Q: The target is a bacterial response regulatory domain-containing protein: MDKAILCVDDEKSILDSLKGQLKRNLGHDFIIEQAEDAKEAMEVLEELMLEQDIQVVVIVSDWLMPDIKGDEFLTEVHARWPGIKKILLTGHANVDAVQRLTNNDSLYAMLQKPWQEDELINTIQSGL

The starting nanobody, numbered sequentially along its chain, is: EVQLVESGGGLVQAGGSLRLSCVASGINIQNLVTAWYRQPPGNERDWVATIVSVVTLYADSVKGRFTVSRDNAKNTLYLQMNSLEPEDTATYYCWDKANEIWGQGTLVTVSS

Computed backbone of the complex, before any changes:
């Protein structure tokens, strides 16, 4: 069964960096996919998981967004695919926001922007 | 295999301090959600503290008295417990969210 890692961020430069780092280190073993928002991310997940029989094992995402679509995405992904490891990649975090995400059982790891390539790879491999 | 091993528990008088350690192997905990829980005698496990990256979170009952920290070079999670009271008596467990793995626990007894 093929396996994938999904990167979600509204900044194209972040997605390009993530994809480059992940392909260089993990591209032999994993398909690396990307999405620019929650709606696209859900469409990619459904296409990979339900239609192509490809297991998404990790999502790397900046989900610390205030809008309702971000909350709905985290809730739906966890409800439908609780085995997907979720990594928050963010430029800013606060205690209350992180507490809500950990209480929601949506988060397994967190990286701050800017990040080191080996830090990202080690974090992903910790759950595999 | 992933393992978490707690140590540092023991008997301490009320008002005293104790530092617990949780050594992780088979996994790098630097950026993972890891936590301390405790189970008082005859009760359920209660959340104590969480660390993820640079963020620390605490249960209200321990805020200001306990400090969670991590030594990345040693891949070890710590819980510094100050101003201990008899109600802090419990078996303390280390938890890794990524693998949903518990340690075996270390017993802390606080005497008056």
């Amino acid at each position: 069964m093929d396996k994938a890692i999904l990167c979600v961020d509204d900044e194209k430069s972040i997605l390009d960096s993530l994809k480059g780092q992940l392909k260089r280190n993990l591209g032999h073993d994993f398909i690396i996919e990307q999405a620019e928002d929650a709606k696209e991310a859900m469409e990619v997940l459904e296409e990979l998981m339900l239609e192509q029989d490809i297991q998404v094992v990790v999502i790397v995402s900046d989900w610390l967004m205030p809008d309702i679509k971000g909350d709905e995405f985290l809730t739906e992904v966890h409800a439908r695919w609780p085995g997907i490891k979720k990594i928050l990649l963010t430029g800013h975090a606060n205690v209350d926001a992180v507490q809500r995400l950990t209480n929601n059982d949506s988060l397994y790891a967190m990286l701050q922007k800017p990040w080191q390539e080996d830090e990202l790879i080690n974090t992903i491999q910790s759950g595999l | 295999e992933v393992q978490l091993v707690e140590s540092g528990g023991g008997l301490v008088q009320a008002g005293g301090s104790l530092r617990l350690s949780c050594v992780a192997s088979g996994i790098n905990i630097q950026n993972l959600v890891t936590a301390w829980y405790r189970q008082p005698p005859g009760n359920e496990r209660d959340w104590v503290a969480t660390i993820v990256s640079v963020v620390t979170l605490y249960a209200d009952s321990v805020k200001g008295r306990f400090t969670v920290s991590r030594d990345n070079a040693k891949n070890t999670l710590y819980l510094q417990m100050n101003s201990l009271e008899p109600e802090d008596t419990a078996t303390y467990y280390c938890w890794d969210k990524a693998n949903e793995i518990w340690g075996q626990g270390t017993l802390v007894t606080v005497s008056s």

A: Nothing here is measured; every structure and every effect on binding is a computed prediction.

Q: The binder's Asn28, in CDR1, grazes the target's Asn122 and Ser126. Is predicted binding diminished in the p.Asn28Thr variant?

A: No, it is about the same. Threonine just brushes the target's Ser126, so one marginal polar contact seems as good as another here. The starting design remains the parent sequence.

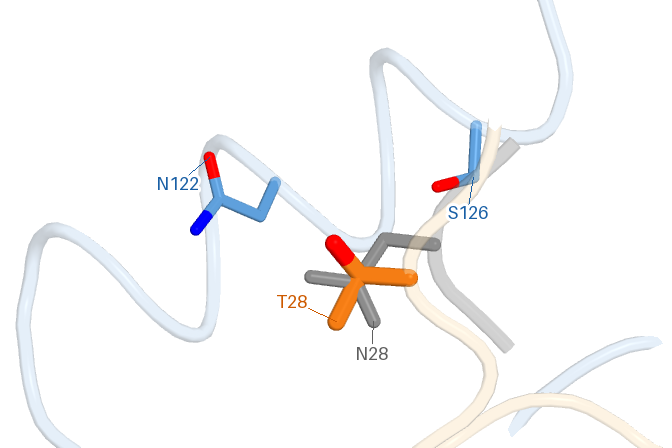
The p.Asn28Thr replacement beside target Asn122 and Ser126, with the old side chain gray, the new one orange and target residues blue. The close-ups each come from a single predicted structure, whose polar contacts are dashed; some don't hold up in repeat predictions, and the text doesn't count them.

Q: Val54 in CDR2 rests against the target's Gln112, and Asn99 in CDR3 skims its Ser126. Is p.Val54Ile with p.Asn99Glu predicted to be stronger, weaker or unchanged?

A: Essentially unchanged, so neither is kept. Both new residues touch what the old ones did. Elsewhere, binder Val52 gains target Leu107 while binder Leu32 loses target Ser126. The extra bulk and charge apparently find little to engage.

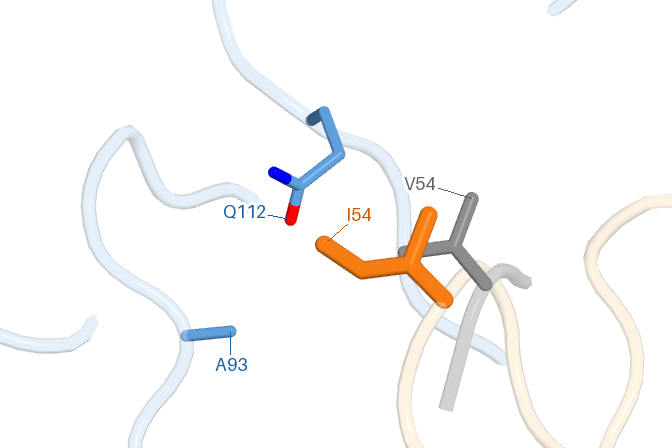
The p.Val54Ile replacement with target Ala93 and Gln112.

Q: Leu57 in CDR2 lies against the target's helical Val95, Val98 and Gln99. Does p.Leu57Arg make a better or a worse binder?

A: A much worse one, by prediction, and it is dropped. No reliable bound arrangement emerges. Leucine suits the two target valines, whereas arginine probably brings a long, charged side chain onto a greasy patch that cannot compensate for lost water.

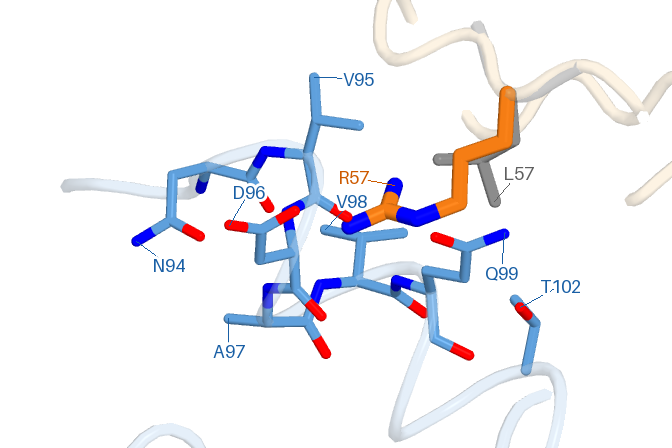
The p.Leu57Arg variant overlaid on the parent's pose, near target Val95, Val98, Gln99 and Thr102.

Q: Ile27 in CDR1 sits against the target's Ser126, which binder Asn99 lightly touches. Suppose p.Ile27Leu and p.Asn99Ser are introduced together. What happens?

A: Binding is expected to improve, and this variant becomes the parent sequence. Leu27 only grazes target Ser126 and Ser99 has no steady target contact, but binder Ala98 now packs against Ser126. The loops may settle more comfortably, though neither replacement can be credited alone.

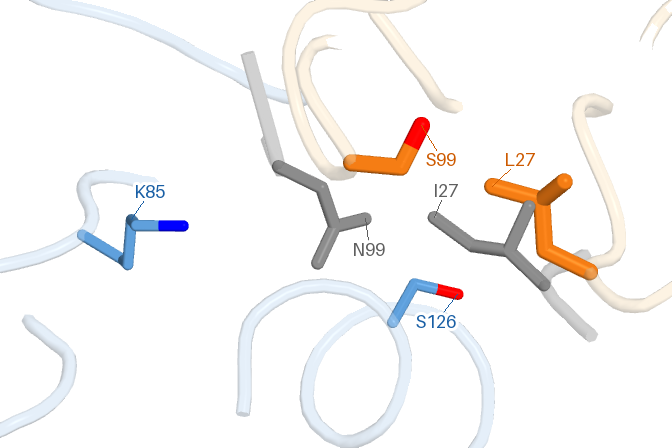
The p.Ile27Leu and p.Asn99Ser replacements with target Lys85 and Ser126.

Q: Leu32 in CDR1 touches the target's Tyr108 and Ser126. Does p.Leu32Ser leave binding intact?

A: No, predicted binding is severely impaired, and the parent sequence stays. The complex cannot be placed with confidence. A small polar serine presumably fails to supply the nonpolar surface that leucine lays against the tyrosine.

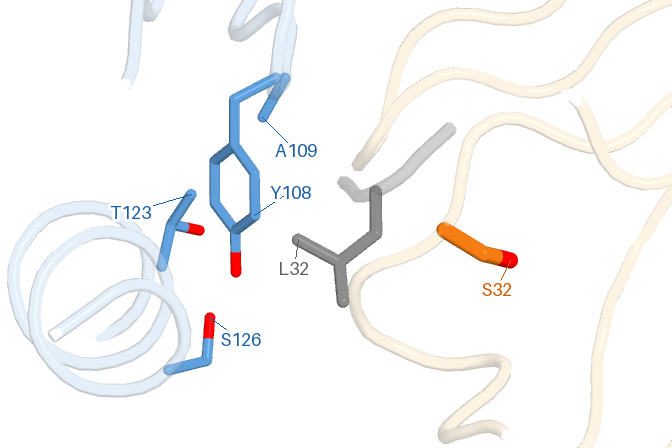
The p.Leu32Ser replacement with target Tyr108, Ala109, Thr123 and Ser126.

Q: In CDR2, Val52 meets the target's strand residues Ala109 and Met110, and Val55 meets its Val95, Val98 and Met110. Any benefit from p.Val52Tyr with p.Val55Phe?

A: None. The pair is a large predicted liability, yields no dependable pose and is discarded. Two aromatic rings may overfill the space between the target's helix and strand, but either could be responsible.

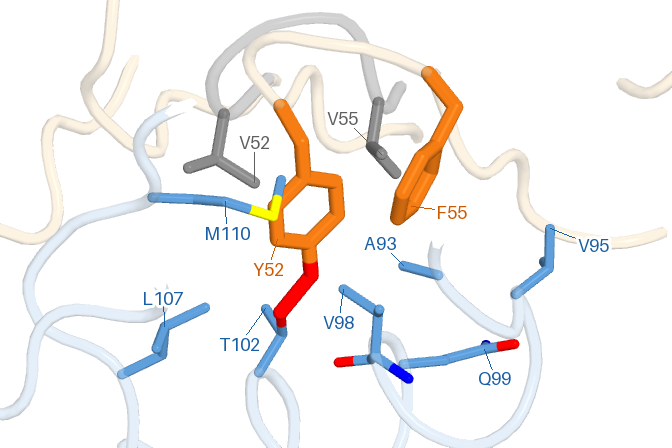
The p.Val52Tyr and p.Val55Phe replacements among target Val95, Val98, Leu107 and Met110.

Q: The binder's Leu27 makes only glancing contact with the target's Ser126. Is binding diminished in the p.Leu27Ser variant?

A: Yes, greatly, according to the prediction, so leucine stays. Serine keeps the glancing contact, but in CDR3 Lys97 loses its packing on target Tyr108 and Ala98 loses target Ser126. This suggests that a hydrophobic residue at 27 supports the binder's loops, even while hardly touching the target.

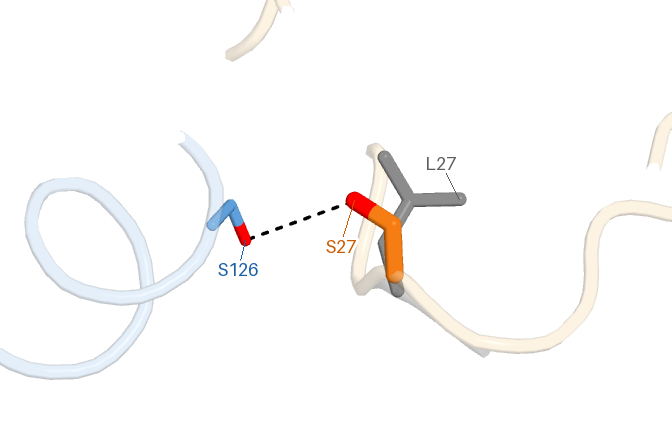
The p.Leu27Ser replacement beside target Ser126.

Q: Binder Val52 lies on the target's Ala109 and Met110. Where does p.Val52Glu fall: stronger, weaker or no change?

A: Far weaker, as modelled, with no trustworthy pose, and it is not kept. Burying a carboxylate against alanine and methionine would be costly, which probably explains the advantage of valine.

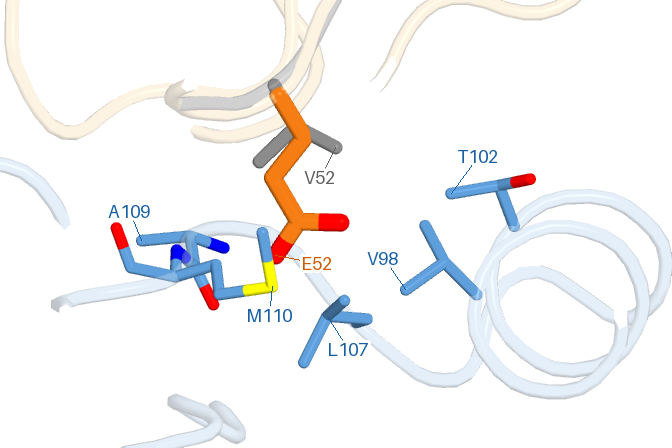
The p.Val52Glu variant overlaid on the parent's pose, near target Leu107, Ala109 and Met110.

Q: Binder Leu27 brushes target Ser126, while binder Leu32 contacts both Tyr108 and Ser126. How would you assess p.Leu27Lys with p.Leu32Phe?

A: As a worse predicted binder, so the parent sequence stands. Lys27 has no steady target contact. Phe32 reaches target Tyr108, Ala109, Thr123 and Ser126, and binder Val52 trades target Ala109 for Leu107. Binder Val33, however, loses both its packing and its backbone hydrogen bond with target Tyr108. The ring may wedge the backbones apart, or lysine may unsettle the loop; the pair cannot distinguish these.

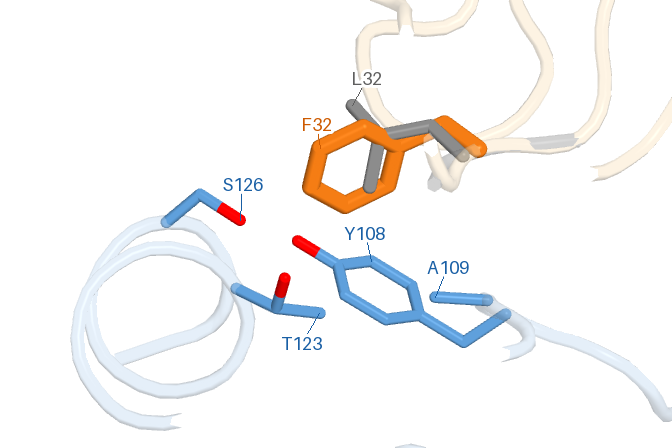
The p.Leu32Phe replacement with target Tyr108, Ala109, Thr123 and Ser126.

Q: Suppose the binder's Leu32, against target Tyr108 and Ser126, undergoes p.Leu32Ile alone. What happens to binding?

A: It is predicted to improve, and this becomes the parent sequence. Ile32 packs on target Tyr108 alone. Binder Leu57 gains target Thr102, while binder Val33 stops packing on Tyr108 but retains its backbone bond. The contacts do not clearly explain the gain; isoleucine's branching near the backbone may favor the extended shape needed beside the target's strand.

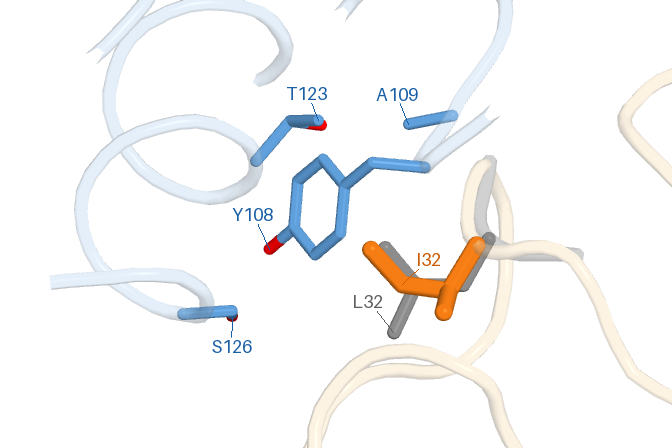
The p.Leu32Ile replacement with target Tyr108, Ala109, Thr123 and Ser126.

Q: Thr50 in CDR2 just reaches the target's Thr102. Does p.Thr50Val leave binding intact?

A: No, the prediction is much poorer, with no convincing pose, so threonine stays. Valine has nearly the same shape but lacks the hydroxyl. That group may matter within the binder, since the faint target contact does not account for such a loss.

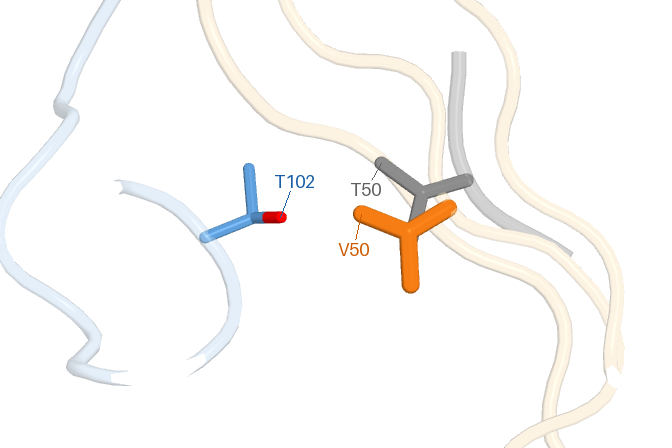
The p.Thr50Val variant overlaid on the parent's pose, beside target Thr102.

Q: Binder Thr50 grazes target Thr102, and Ala98 in CDR3 rests on target Tyr108. Any benefit from p.Thr50Asn with p.Ala98Gly?

A: None; the predicted loss is large and both are dropped. Asn50 still grazes target Thr102, while Gly98 only skims target Lys85, Tyr108 and Ser126. Glycine removes a methyl group and may loosen the loop, but asparagine could equally be a poor substitute for threonine.

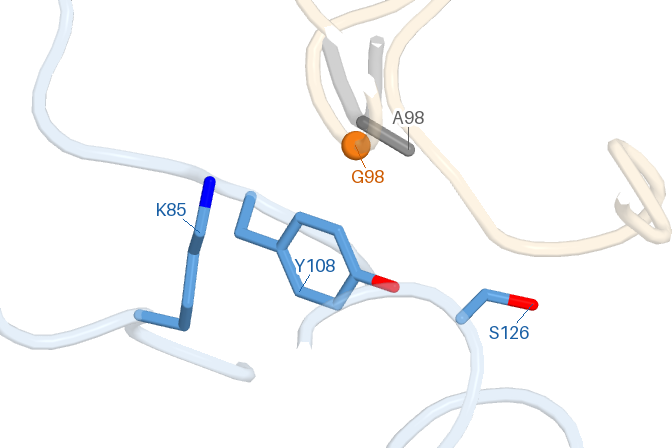
The p.Ala98Gly replacement with target Lys85, Tyr108 and Ser126.

Q: Binder Val52 and Val55 share target Met110, with the first also on Ala109 and the second on Val95 and Val98. Is binding diminished by p.Val52Trp with p.Val55Gln?

A: Yes, it is predicted to fall sharply, and the valines stay. No credible complex forms. Tryptophan may be too large and glutamine too polar for this nonpolar patch, though their effects are not separable.

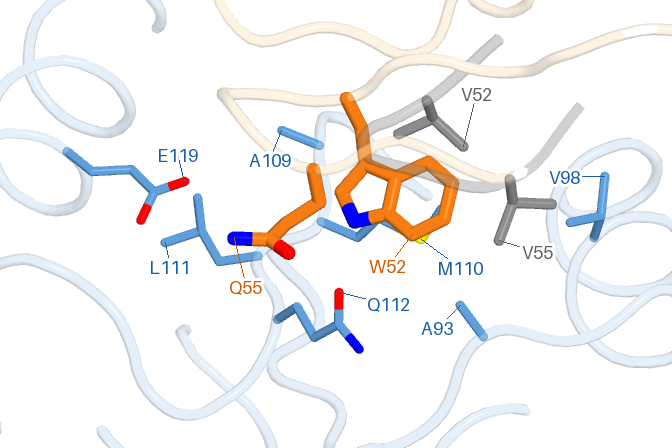
The p.Val52Trp and p.Val55Gln replacements near target Val98, Ala109, Met110 and Gln112.

Q: Binder Val54 leans on the target's Gln112. Is p.Val54Ser stronger, weaker or no different?

A: No real change is predicted, so the parent sequence is retained. Serine hydrogen-bonds to target Gln112, and binder Val33 regains packing on target Tyr108. Glutamine offers both a nonpolar stem and a polar tip, so the new bond may simply offset the lost packing.

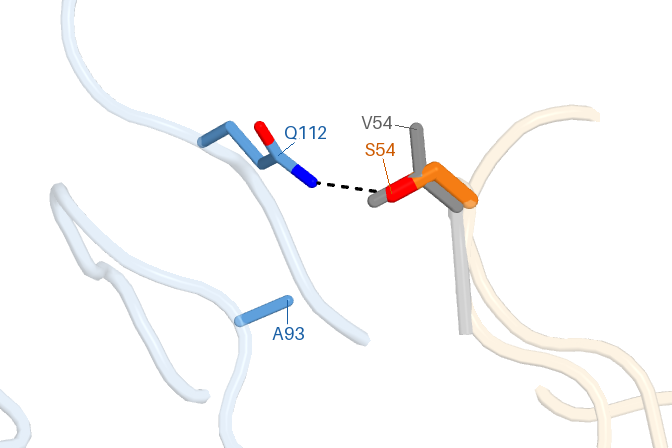
The p.Val54Ser replacement with target Ala93 and Gln112.

Q: In the current parent sequence, Leu57 contacts the target's Val98, Gln99 and Thr102. Does p.Leu57Arg make a better or worse binder in this setting?

A: Again a far worse predicted binder, lacking a reliable pose, and it is set aside. The same result in both backgrounds supports the idea that this helix face prefers a hydrophobic partner to a charged one.

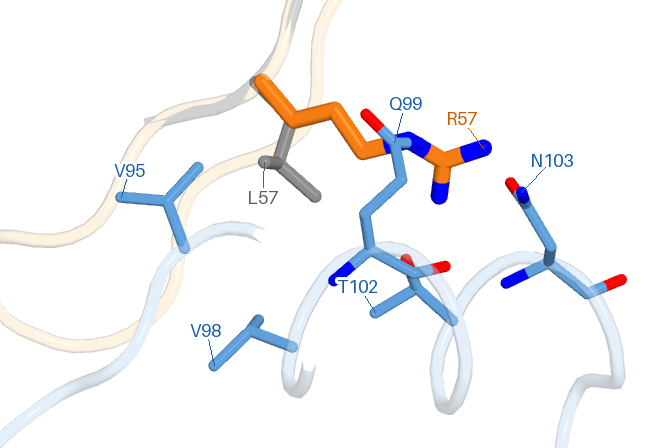
The p.Leu57Arg variant overlaid on the parent's pose, near target Val95, Val98, Gln99 and Thr102.

Q: Val33 in CDR1 packs against the target's Thr102 and Leu107, and its backbone bonds to that of Tyr108. Suppose p.Val33Trp is introduced?

A: Binding is expected to weaken, so it is not adopted. Tryptophan keeps the backbone bond and target Thr102 but loses Leu107. The large ring probably cannot nestle where valine does.

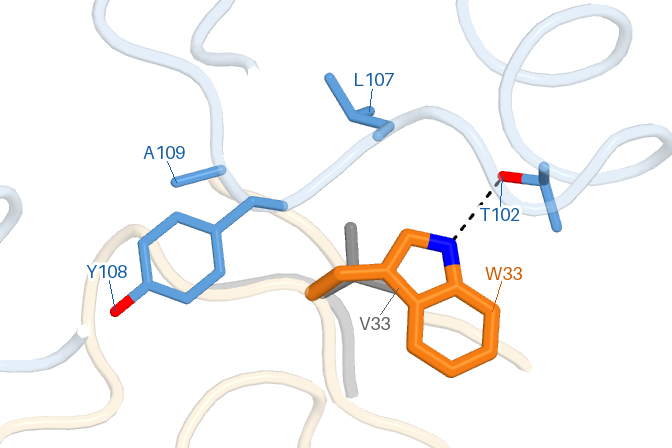
The p.Val33Trp replacement with target Thr102, Leu107, Tyr108 and Ala109.

Q: With binder Val33 still against target Thr102 and Leu107, does p.Val33Ile leave binding intact?

A: No, predicted binding is impaired and valine stays. Isoleucine preserves the backbone bond and packs on target Leu107 and Tyr108, but loses Thr102. Even one extra carbon seems to alter the fit.

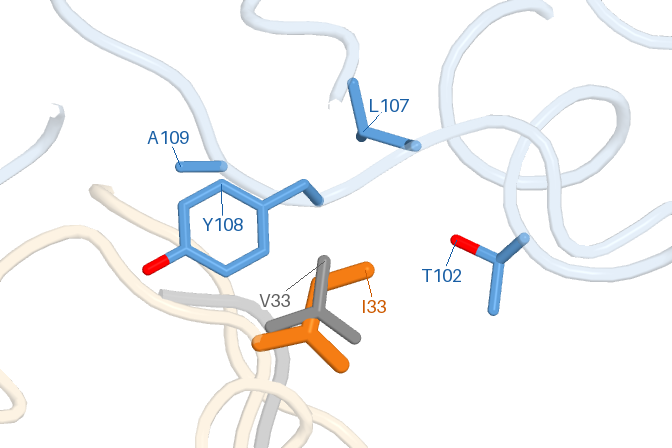
The p.Val33Ile replacement with target Thr102, Leu107, Tyr108 and Ala109.

Q: Binder Ile32 and Ala98 both touch the target's Tyr108. Any benefit from p.Ile32His with p.Ala98Pro?

A: None; the pair is a major predicted setback and is not carried forward. His32 leaves target Tyr108 to pack against and hydrogen-bond with Ser126, while Pro98 stays on Tyr108. Binder Val33 and Lys97 add packing on target Tyr108 and Asp105 respectively, but binder Val55 loses target Met110. Weaker hydrophobic contact or proline's rigid backbone could be responsible.

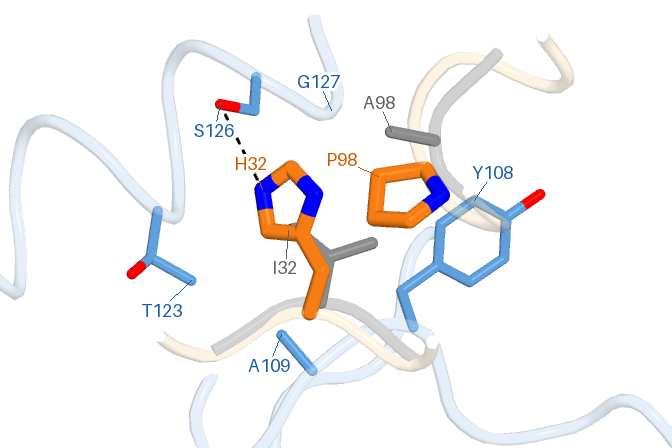
The p.Ile32His and p.Ala98Pro replacements near target Tyr108, Thr123 and Ser126.

Q: Binder Val33 has its side chain on target Thr102 and Leu107 and its backbone paired with Tyr108. Is binding diminished in the p.Val33Ser variant?

A: Yes, it is predicted to weaken, and the parent sequence stays. Serine keeps only the backbone bond. Binder Thr50 settles against target Thr102, but binder Gln30 and Asn31 lose hydrogen bonds to target Glu119 and Thr123 respectively. Of the residues tried here, only valine touches both Thr102 and Leu107, which may explain its advantage.

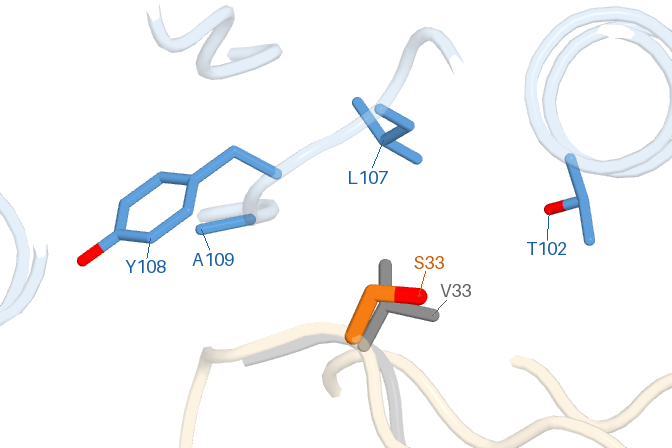
The p.Val33Ser replacement with target Thr102, Leu107, Tyr108 and Ala109.

Q: Which design is best overall?

A: The one carrying p.Ile27Leu, p.Leu32Ile and p.Asn99Ser. It is predicted to bind far better than the start, with a confidently modelled interface. Its sequence is: EVQLVESGGGLVQAGGSLRLSCVASGLNIQNIVTAWYRQPPGNERDWVATIVSVVTLYADSVKGRFTVSRDNAKNTLYLQMNSLEPEDTATYYCWDKASEIWGQGTLVTVSS

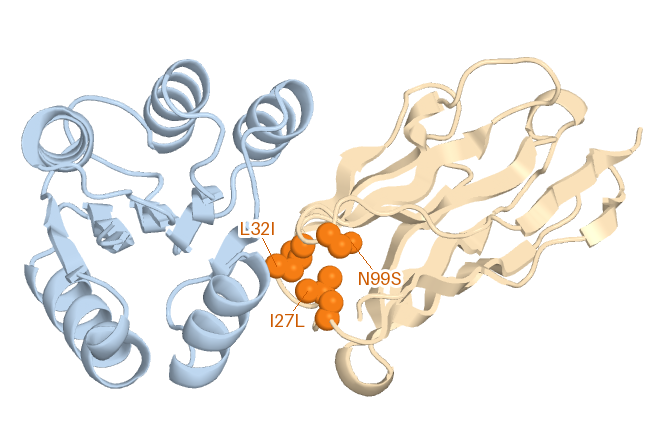
The whole final complex, with the target pale blue, the binder pale orange and side chains that differ from the start as orange spheres.

Q: What does this target want from a binder?

A: The predictions favor a CDR1 backbone paired along the target's strand region, with binder Asn31 bonded to target Met110 and binder Val33 to target Tyr108. Around that pairing they favor closely fitted aliphatic side chains: isoleucine at binder position 32 against target Tyr108, and valine at 33 against target Thr102 and Leu107. In CDR2, Val52, Val55 and Leu57 cover the largely nonpolar surface formed by target Val95, Val98, Ala109 and Met110.

Polar contacts complete the modelled interface, although no replacement probes them directly. Binder Gln30 and Asn31 hydrogen-bond to target Glu119, Asn31 also to Thr123, and binder Lys97 forms a salt bridge with target Asp105.

The predictions also favor keeping the binder's Leu27 and Thr50 despite their modest target contact, while positions 28, 54 and probably 99 tolerate the changes tried. They argue against glutamate at 52, arginine at 57, serine at 27 or 32, and a larger or smaller residue at 33. Aromatics at 52 or 55 and glycine or proline at 98 also look unfavorable, though those appear only in paired replacements. Throughout, a snug fit that preserves the backbone pairing seems to matter more than added bulk or an extra hydrogen bond.